The surface this binder covers is made of a helical stretch near the target's N-terminus, a glycine-rich loop near its C-terminus, and a little exposed strand alongside them. The target is the UPF0102 protein DGT23_06025 from Actinomycetota, and the binder is a 73-residue minibinder that meets it with its second and third helices. All the structures and binding outcomes here are computed, not measured.

Target sequence: MTKVGQALGQWGEDIAAKYLVEQGMVILDRNWRTPSGEIDIIARDVNAVIFCEVKTRRGTAFGDGRESVVGAKSRRLRMLATQWLALSGIRPRTVRFDVVCVLVGGGVAPEVSHVRDAF

Starting binder: PLKEAVEAFRRELRELAEKYERIKAAGDEELASDLKEIIDYARAFISYPKGSSDEEAFRDVLSFLRIILKALQ

The two are predicted to dock like this:
Amino acid sequence: MTKVGQALGQWGEDIAAKYLVEQGMVILDRNWRTPSGEIDIIARDVNAVIFCEVKTRRGTAFGDGRESVVGAKSRRLRMLATQWLALSGIRPRTVRFDVVCVLVGGGVAPEVSHVRDAF
Amino acid sequence: PLKEAVEAFRRELRELAEKYERIKAAGDEELASDLKEIIDYARAFISYPKGSSDEEAFRDVLSFLRIILKALQ
């Protein structure tokens, strides 16, 4: 991965975080890491805690970031979310797993799409 | 505010183009290709006339250029 690819990922997370705040959410954590994986953004939406994956793409992107159905990826993210909740002591009424896609291309403003309950 | 953002955008884009030429000359083809795509996008983005309602979009794309430039230092 080039320096540009790394910068794109960092920028995409910044855009996604801003978008979630504009939607009325509060950012609780970002880039939360464990030996078994990472969660990009963790946010609060009223009584829900949202575990959000950010996908940043150049040019044309396929779909809304929900290419895979339930499986090993979903299981790992849920395990990480359980760990974060245990450490935080937060007991939300609802847990949700979202994807935010940030698309850069075509000479237009960056496009943000948000898929609620993507996992 | 928009006028200043456009001036900053053009300045940052020129700087990025200069770094691209050096990276291309150095033979780093993968990085040069990625940079060319970003530069092409930014040139297309700024070529369209913008109104005051476009200020947030300018700031978002300008922040992109700045993060890339920082990464290349």

Each variant is compared with the template, meaning the best design so far, which at first is the starting binder.

## Variant 1: F45H

Relative to the template, F45H makes the predicted interaction with the target far weaker. F45 sits on binder helix 2 and rests against G107, V108 and A109 in the target's loop. With histidine there, the complex cannot be modelled with confidence. Histidine keeps a flat ring but is smaller and more polar, so it probably covers this nonpolar stretch poorly.

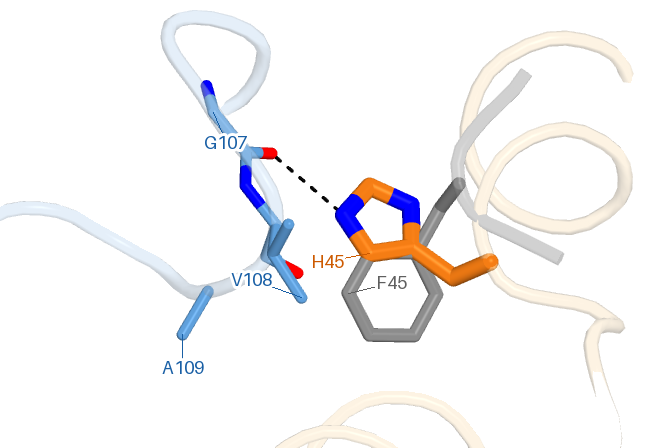
F45H beside target G107, V108 and A109, with the old side chain in gray, the new one in orange and target residues in blue. Here and below, any dashes link polar atoms that lie close in one sampled model; the discussion ignores those that don't recur across predictions.

## Variant 2: F45N

A note on F45N: it sharply weakens predicted affinity. The ring that lay against the target loop gives way to a short amide, and no reliable binding arrangement emerges. Asparagine offers little nonpolar surface and is a poor helix former, either of which could contribute.

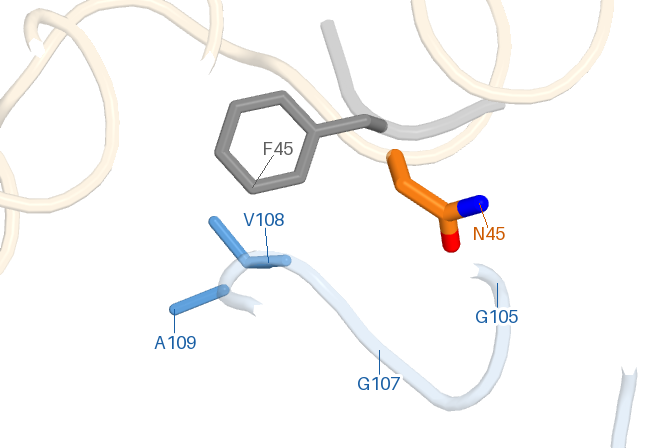
F45N with target G105, G107, V108 and A109.

## Variant 3: A44G

The predicted effect of A44G on binding is detrimental. This helix 2 position only grazes target G107, whether it holds alanine or glycine, so the contacts don't explain the drop. Glycine can loosen a helix, but that is only a guess at the cause.

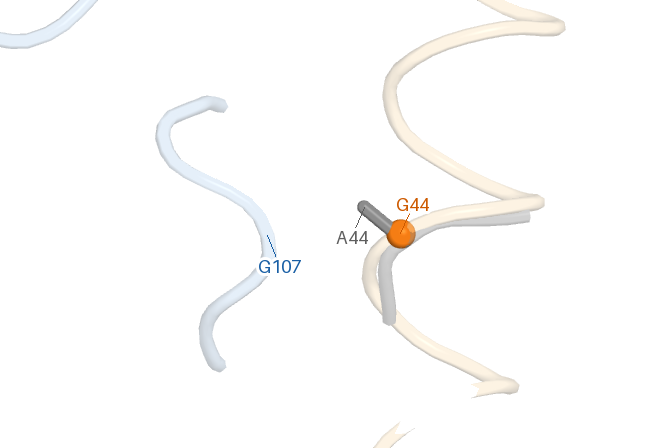
A44G next to target G107.

## Variant 4: L35I

When L35I is introduced, the modelled complex is about as tight as before. L35 on binder helix 2 leans against target V4, whereas isoleucine hardly reaches it. Thinning this contact seems tolerable when the side chain stays hydrophobic. With nothing gained, the template keeps leucine.

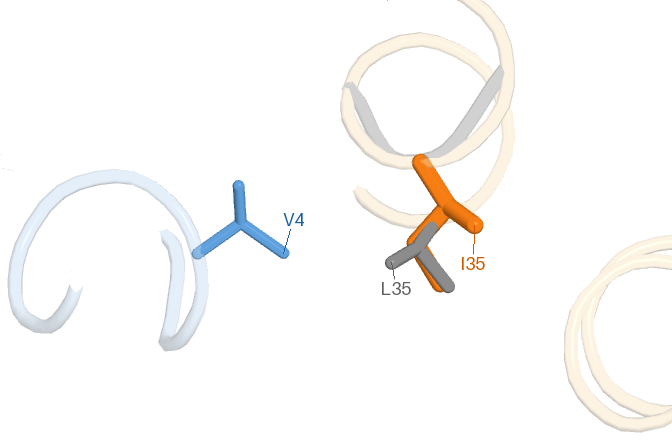
L35I next to target V4.

## Variant 5: Y41T

In the prediction, Y41T looks like a far worse binder than the template. Y41 extends from binder helix 2 across target V104, G105, G107 and V108, and hydrogen bonds to the V108 backbone. The threonine variant has no dependable placement on the target. A glycine-rich loop leaves its backbone accessible to a long, flat side chain with a polar tip, and threonine is probably too short to use it.

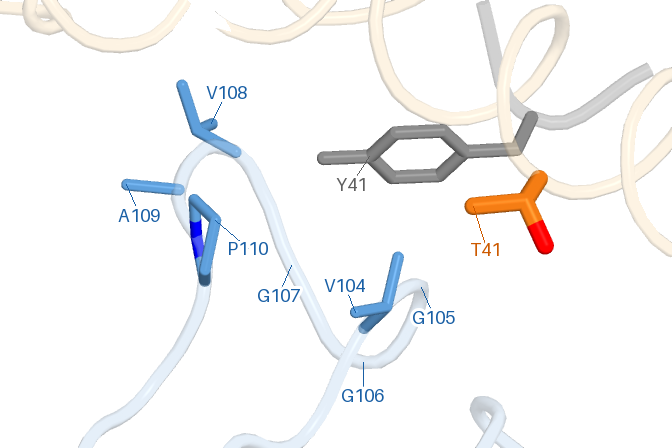
Y41T with the target segment from V104 to P110.

## Variant 6: D34Y

So here's the deal with D34Y: it is predicted to bind much worse. D34 on binder helix 2 forms a salt bridge with target R58, hydrogen bonds to target T2 and sits against target V4. With tyrosine, the way the proteins meet becomes uncertain. The likely trouble is losing the charge that pairs with the arginine while adding bulk where a small residue fits.

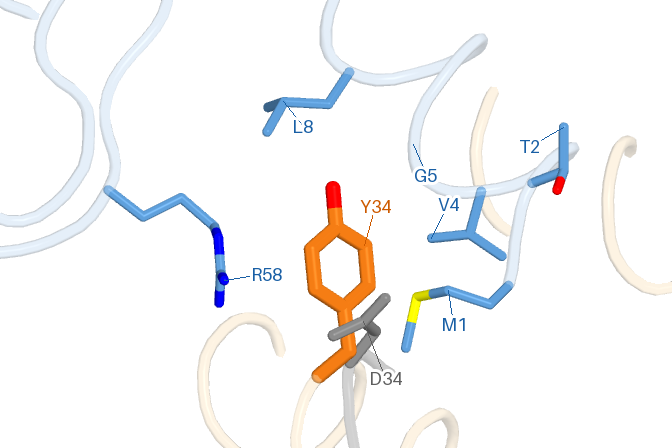
D34Y among target residues including T2, V4, L8 and R58.

## Variant 7: F45D

Compared with the template, F45D makes the computed interaction far weaker. Binder F45 no longer supplies a ring to cover target G107, V108 and A109, and the model is too uncertain to assign new contacts. Taking a carboxylate out of water is costly, and these loop residues have no positive charge to compensate, which may explain the result.

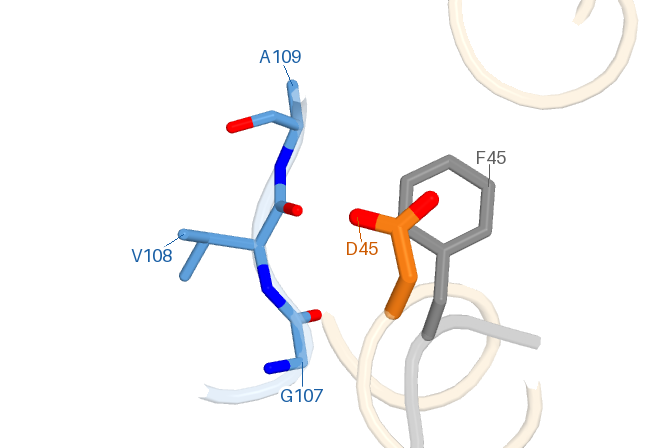
F45D laid onto the template's pose, with target G107, V108 and A109.

## Variant 8: F64V

As for F64V, it greatly weakens the expected affinity. F64 is on binder helix 3, nestled against L8 and W11 of the target helix. The valine variant yields no trustworthy complex. Valine is still hydrophobic, but it probably falls short of that patch, and its beta-branched shape is less suited to a helix.

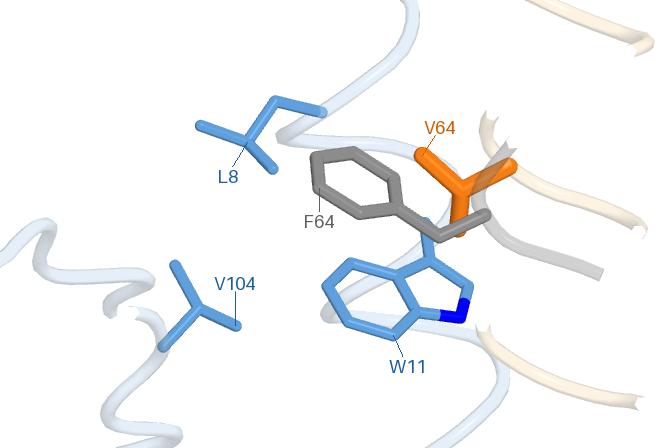
F64V with target L8, W11 and V104.

## Variant 9: F64R

The effect of F64R on predicted binding is severely detrimental. Where phenylalanine lay against target L8 and W11, arginine gives no convincing fit. It has plenty of length, so the more plausible problem is putting a charged group into a greasy part of the interface.

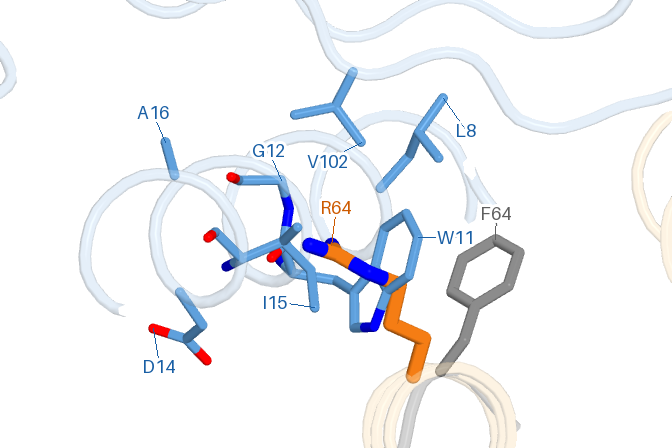
F64R laid onto the template's pose, with target residues including L8, W11, D14 and I15.

## Variant 10: F45K

When F45K is introduced, the predicted complex is much weaker. No clear binding mode replaces the one in which binder F45 covers target G107, V108 and A109. Histidine, asparagine, aspartate and lysine all fare badly here, which suggests that the loop favors a broad nonpolar face over polarity or either charge.

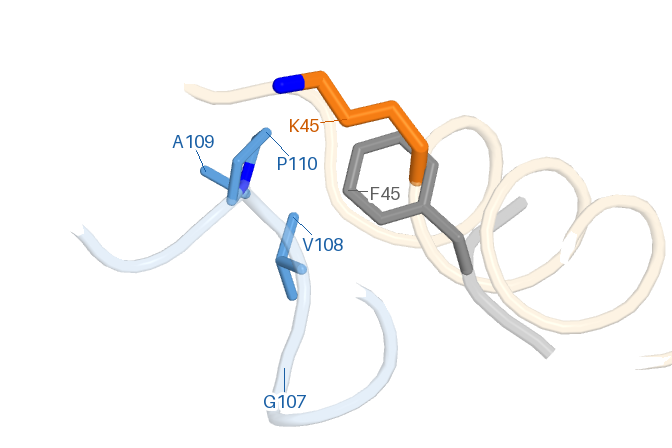
F45K with target G107, V108, A109 and P110.

## Variant 11: I67M

The I67M variant looks like a better binder than the template in the model. I67 on binder helix 3 touches target A7 and W11, and methionine keeps those contacts while also reaching target Q10. Its longer, unbranched chain probably follows the surface of the target helix more easily. I67M is carried forward into the template.

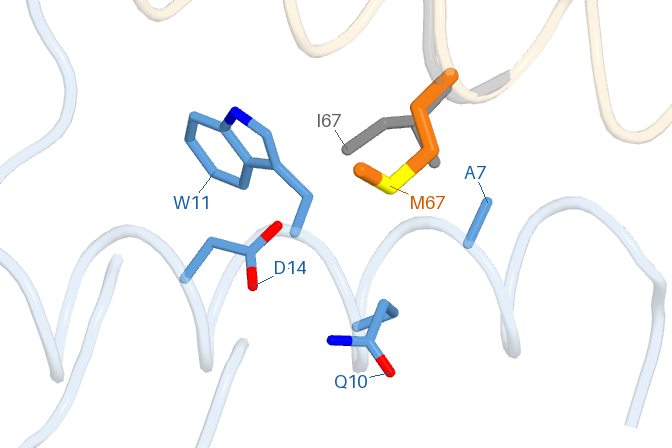
I67M with target A7, Q10, W11 and D14.

## Variant 12: Y41Q

Here's the deal with Y41Q: it is expected to bind far worse than the template. Binder Y41 spreads over target V104 and the adjoining loop and bonds to the backbone of target V108, while the glutamine variant cannot be placed reliably. Glutamine, like threonine, can hydrogen bond, so a polar group alone seems insufficient without the ring's area and reach.

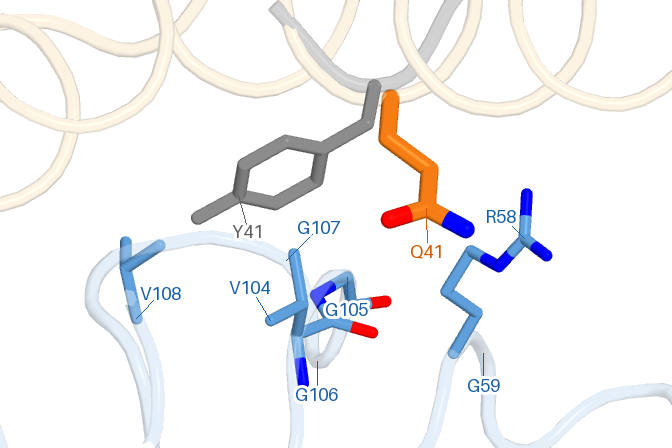
Y41Q with target R58, G59 and the segment from V104 to V108.

## Variant 13: L31E

Relative to the template, L31E makes the predicted interaction stronger. L31 on binder helix 2 simply rests on target V4. Glutamate lies against target T2 and K3, and hydrogen bonds to T2 and to the backbone of K3 and V4. Elsewhere, binder L72 picks up target K3, and binder M67 loses touch with target A7.

The target helix begins here, and a helix's first turn has backbone NH groups without their usual partners. The carboxylate probably caps them, with help from the partial positive charge at that end of the helix. L31E joins I67M in the template.

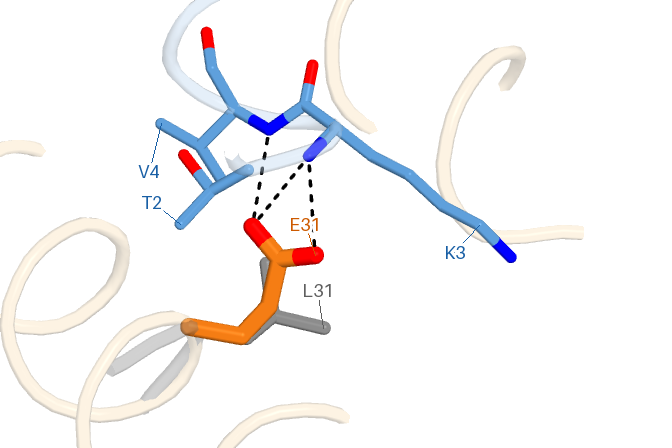
L31E with target T2, K3 and V4.

## Variant 14: D60I

A note on D60I: it weakens computed affinity. D60 on binder helix 3 forms a salt bridge with target K18 and touches target I15. Isoleucine trades these for packing against target W11 and P110, while its backbone keeps the hydrogen bond to W11. Binder M67 regains target A7, but binder A57 and V61 lose target A109 and P110, respectively. The new hydrophobic contacts apparently don't repay the lost charge pair and the disturbed packing nearby, so D60 stays.

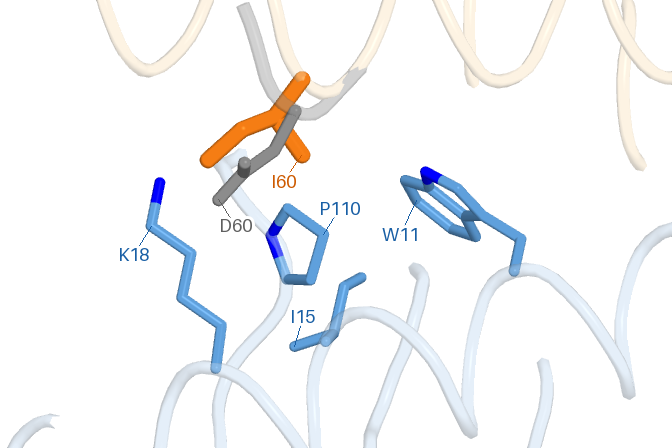
D60I with target W11, I15, K18 and P110.

## Variant 15: E30L

The predicted effect of E30L on binding is roughly neutral. E30 on binder helix 2 lies against target T2, which leucine only brushes, and binder M67 recovers its contact with target A7. The glutamate has no salt bridge or hydrogen bond to the target to lose, which may be why the swap matters little. The template is unchanged.

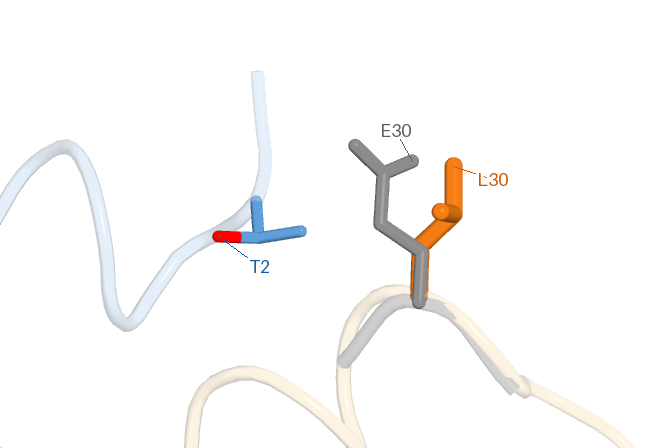
E30L next to target T2.

## Variant 16: A44G

When A44G is introduced into the template carrying L31E and I67M, the modelled complex is essentially no tighter or weaker. Alanine and glycine again just skim target G107. The same mutation hurts the starting binder, and these contacts don't account for the difference. It helps in neither background, and A44 stays.

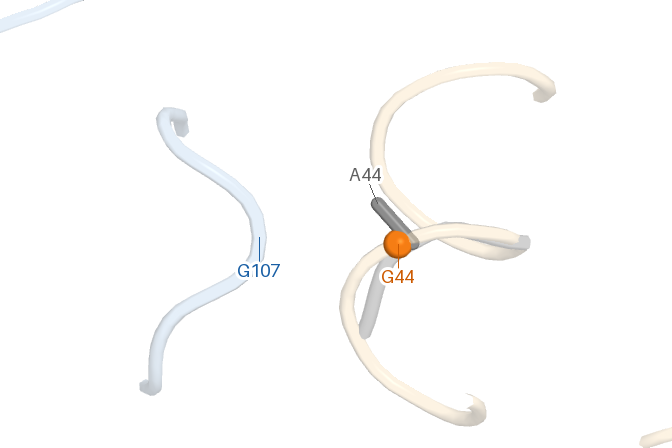
A44G beside target G107.

## Variant 17: F64L

The F64L variant looks, by prediction, like a better binder than the template. Leucine sits against target L8 and W11 just as phenylalanine does, and binder E31 gains packing against target V4. Given the valine and arginine results, the position seems to need a nonpolar side chain with enough reach, though not necessarily a ring. Leucine's smaller bulk may let the binder settle more comfortably. F64L is carried forward.

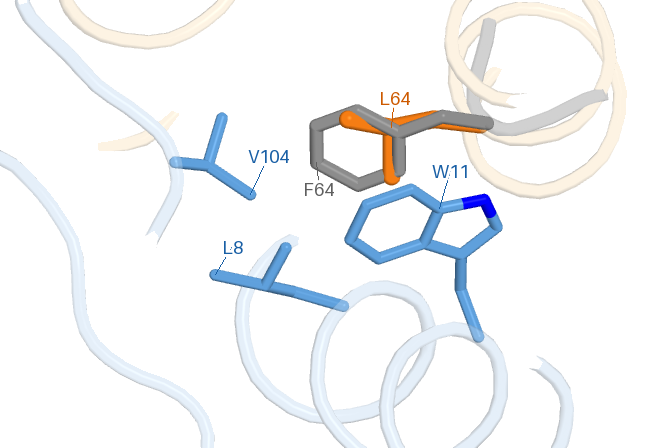
F64L with target L8, W11 and V104.

## Variant 18: M67H

So here's the deal with M67H: it is predicted to bind about the same. Histidine keeps methionine's contacts with target Q10 and W11 and adds a hydrogen bond to target D14, while binder I68 comes to rest on target A7. An interface hydrogen bond replaces bonds to water, so this one may simply break even. The template keeps M67.

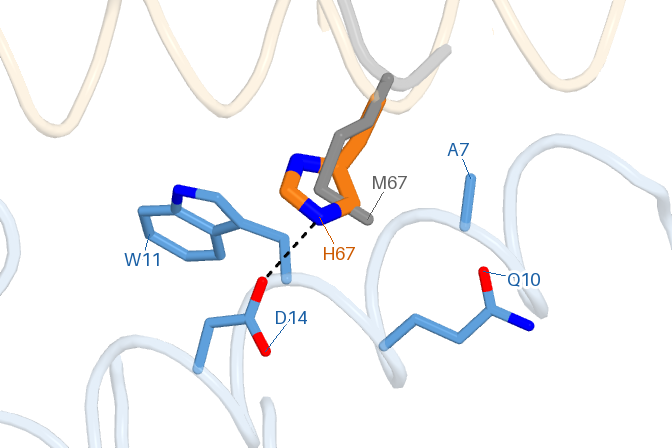
M67H with target A7, Q10, W11 and D14.

## The final design and what the target wants

The best design overall carries L31E, F64L and I67M, and is predicted to bind far better than the starting binder, with a confidently modelled interface.

Final binder: PLKEAVEAFRRELRELAEKYERIKAAGDEEEASDLKEIIDYARAFISYPKGSSDEEAFRDVLSLLRMILKALQ

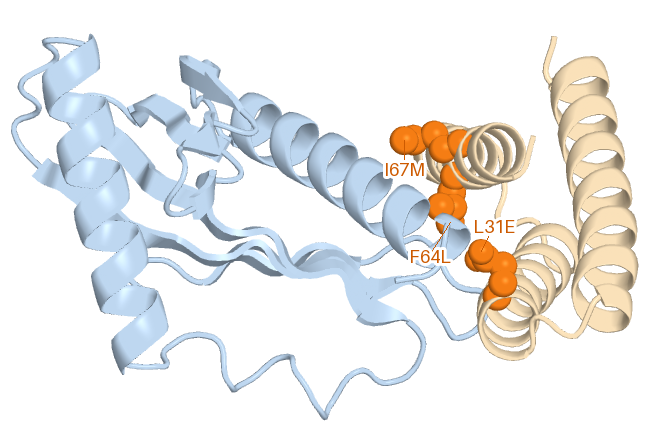
The whole final complex, with the target in pale blue, the binder in pale orange and the side chains that differ from the start as orange spheres.

On binder helix 2, the predictions favor aromatic residues against the target's glycine-rich loop: tyrosine at 41 for packing and a backbone hydrogen bond, and phenylalanine at 45 for nonpolar cover. Toward the other end of that helix they favor acidic residues, with glutamate at 31 facing the first turn of the target helix and aspartate at 34 linking target T2 and R58.

On binder helix 3, they favor leucine at 64 against target L8 and W11, aspartate at 60 opposite target K18, and a side chain at 67 that reaches target Q10 as well as W11, where methionine and histidine do about equally well. Binder positions 30 and 35 tolerate the mutations tried without gaining from them.

The predictions argue against polar or charged replacements for binder F45, giving up the ring at 41, a short or charged side chain at 64, and exchanging the aspartates at 34 and 60 for bulkier uncharged residues. Glycine at 44 is neutral at best.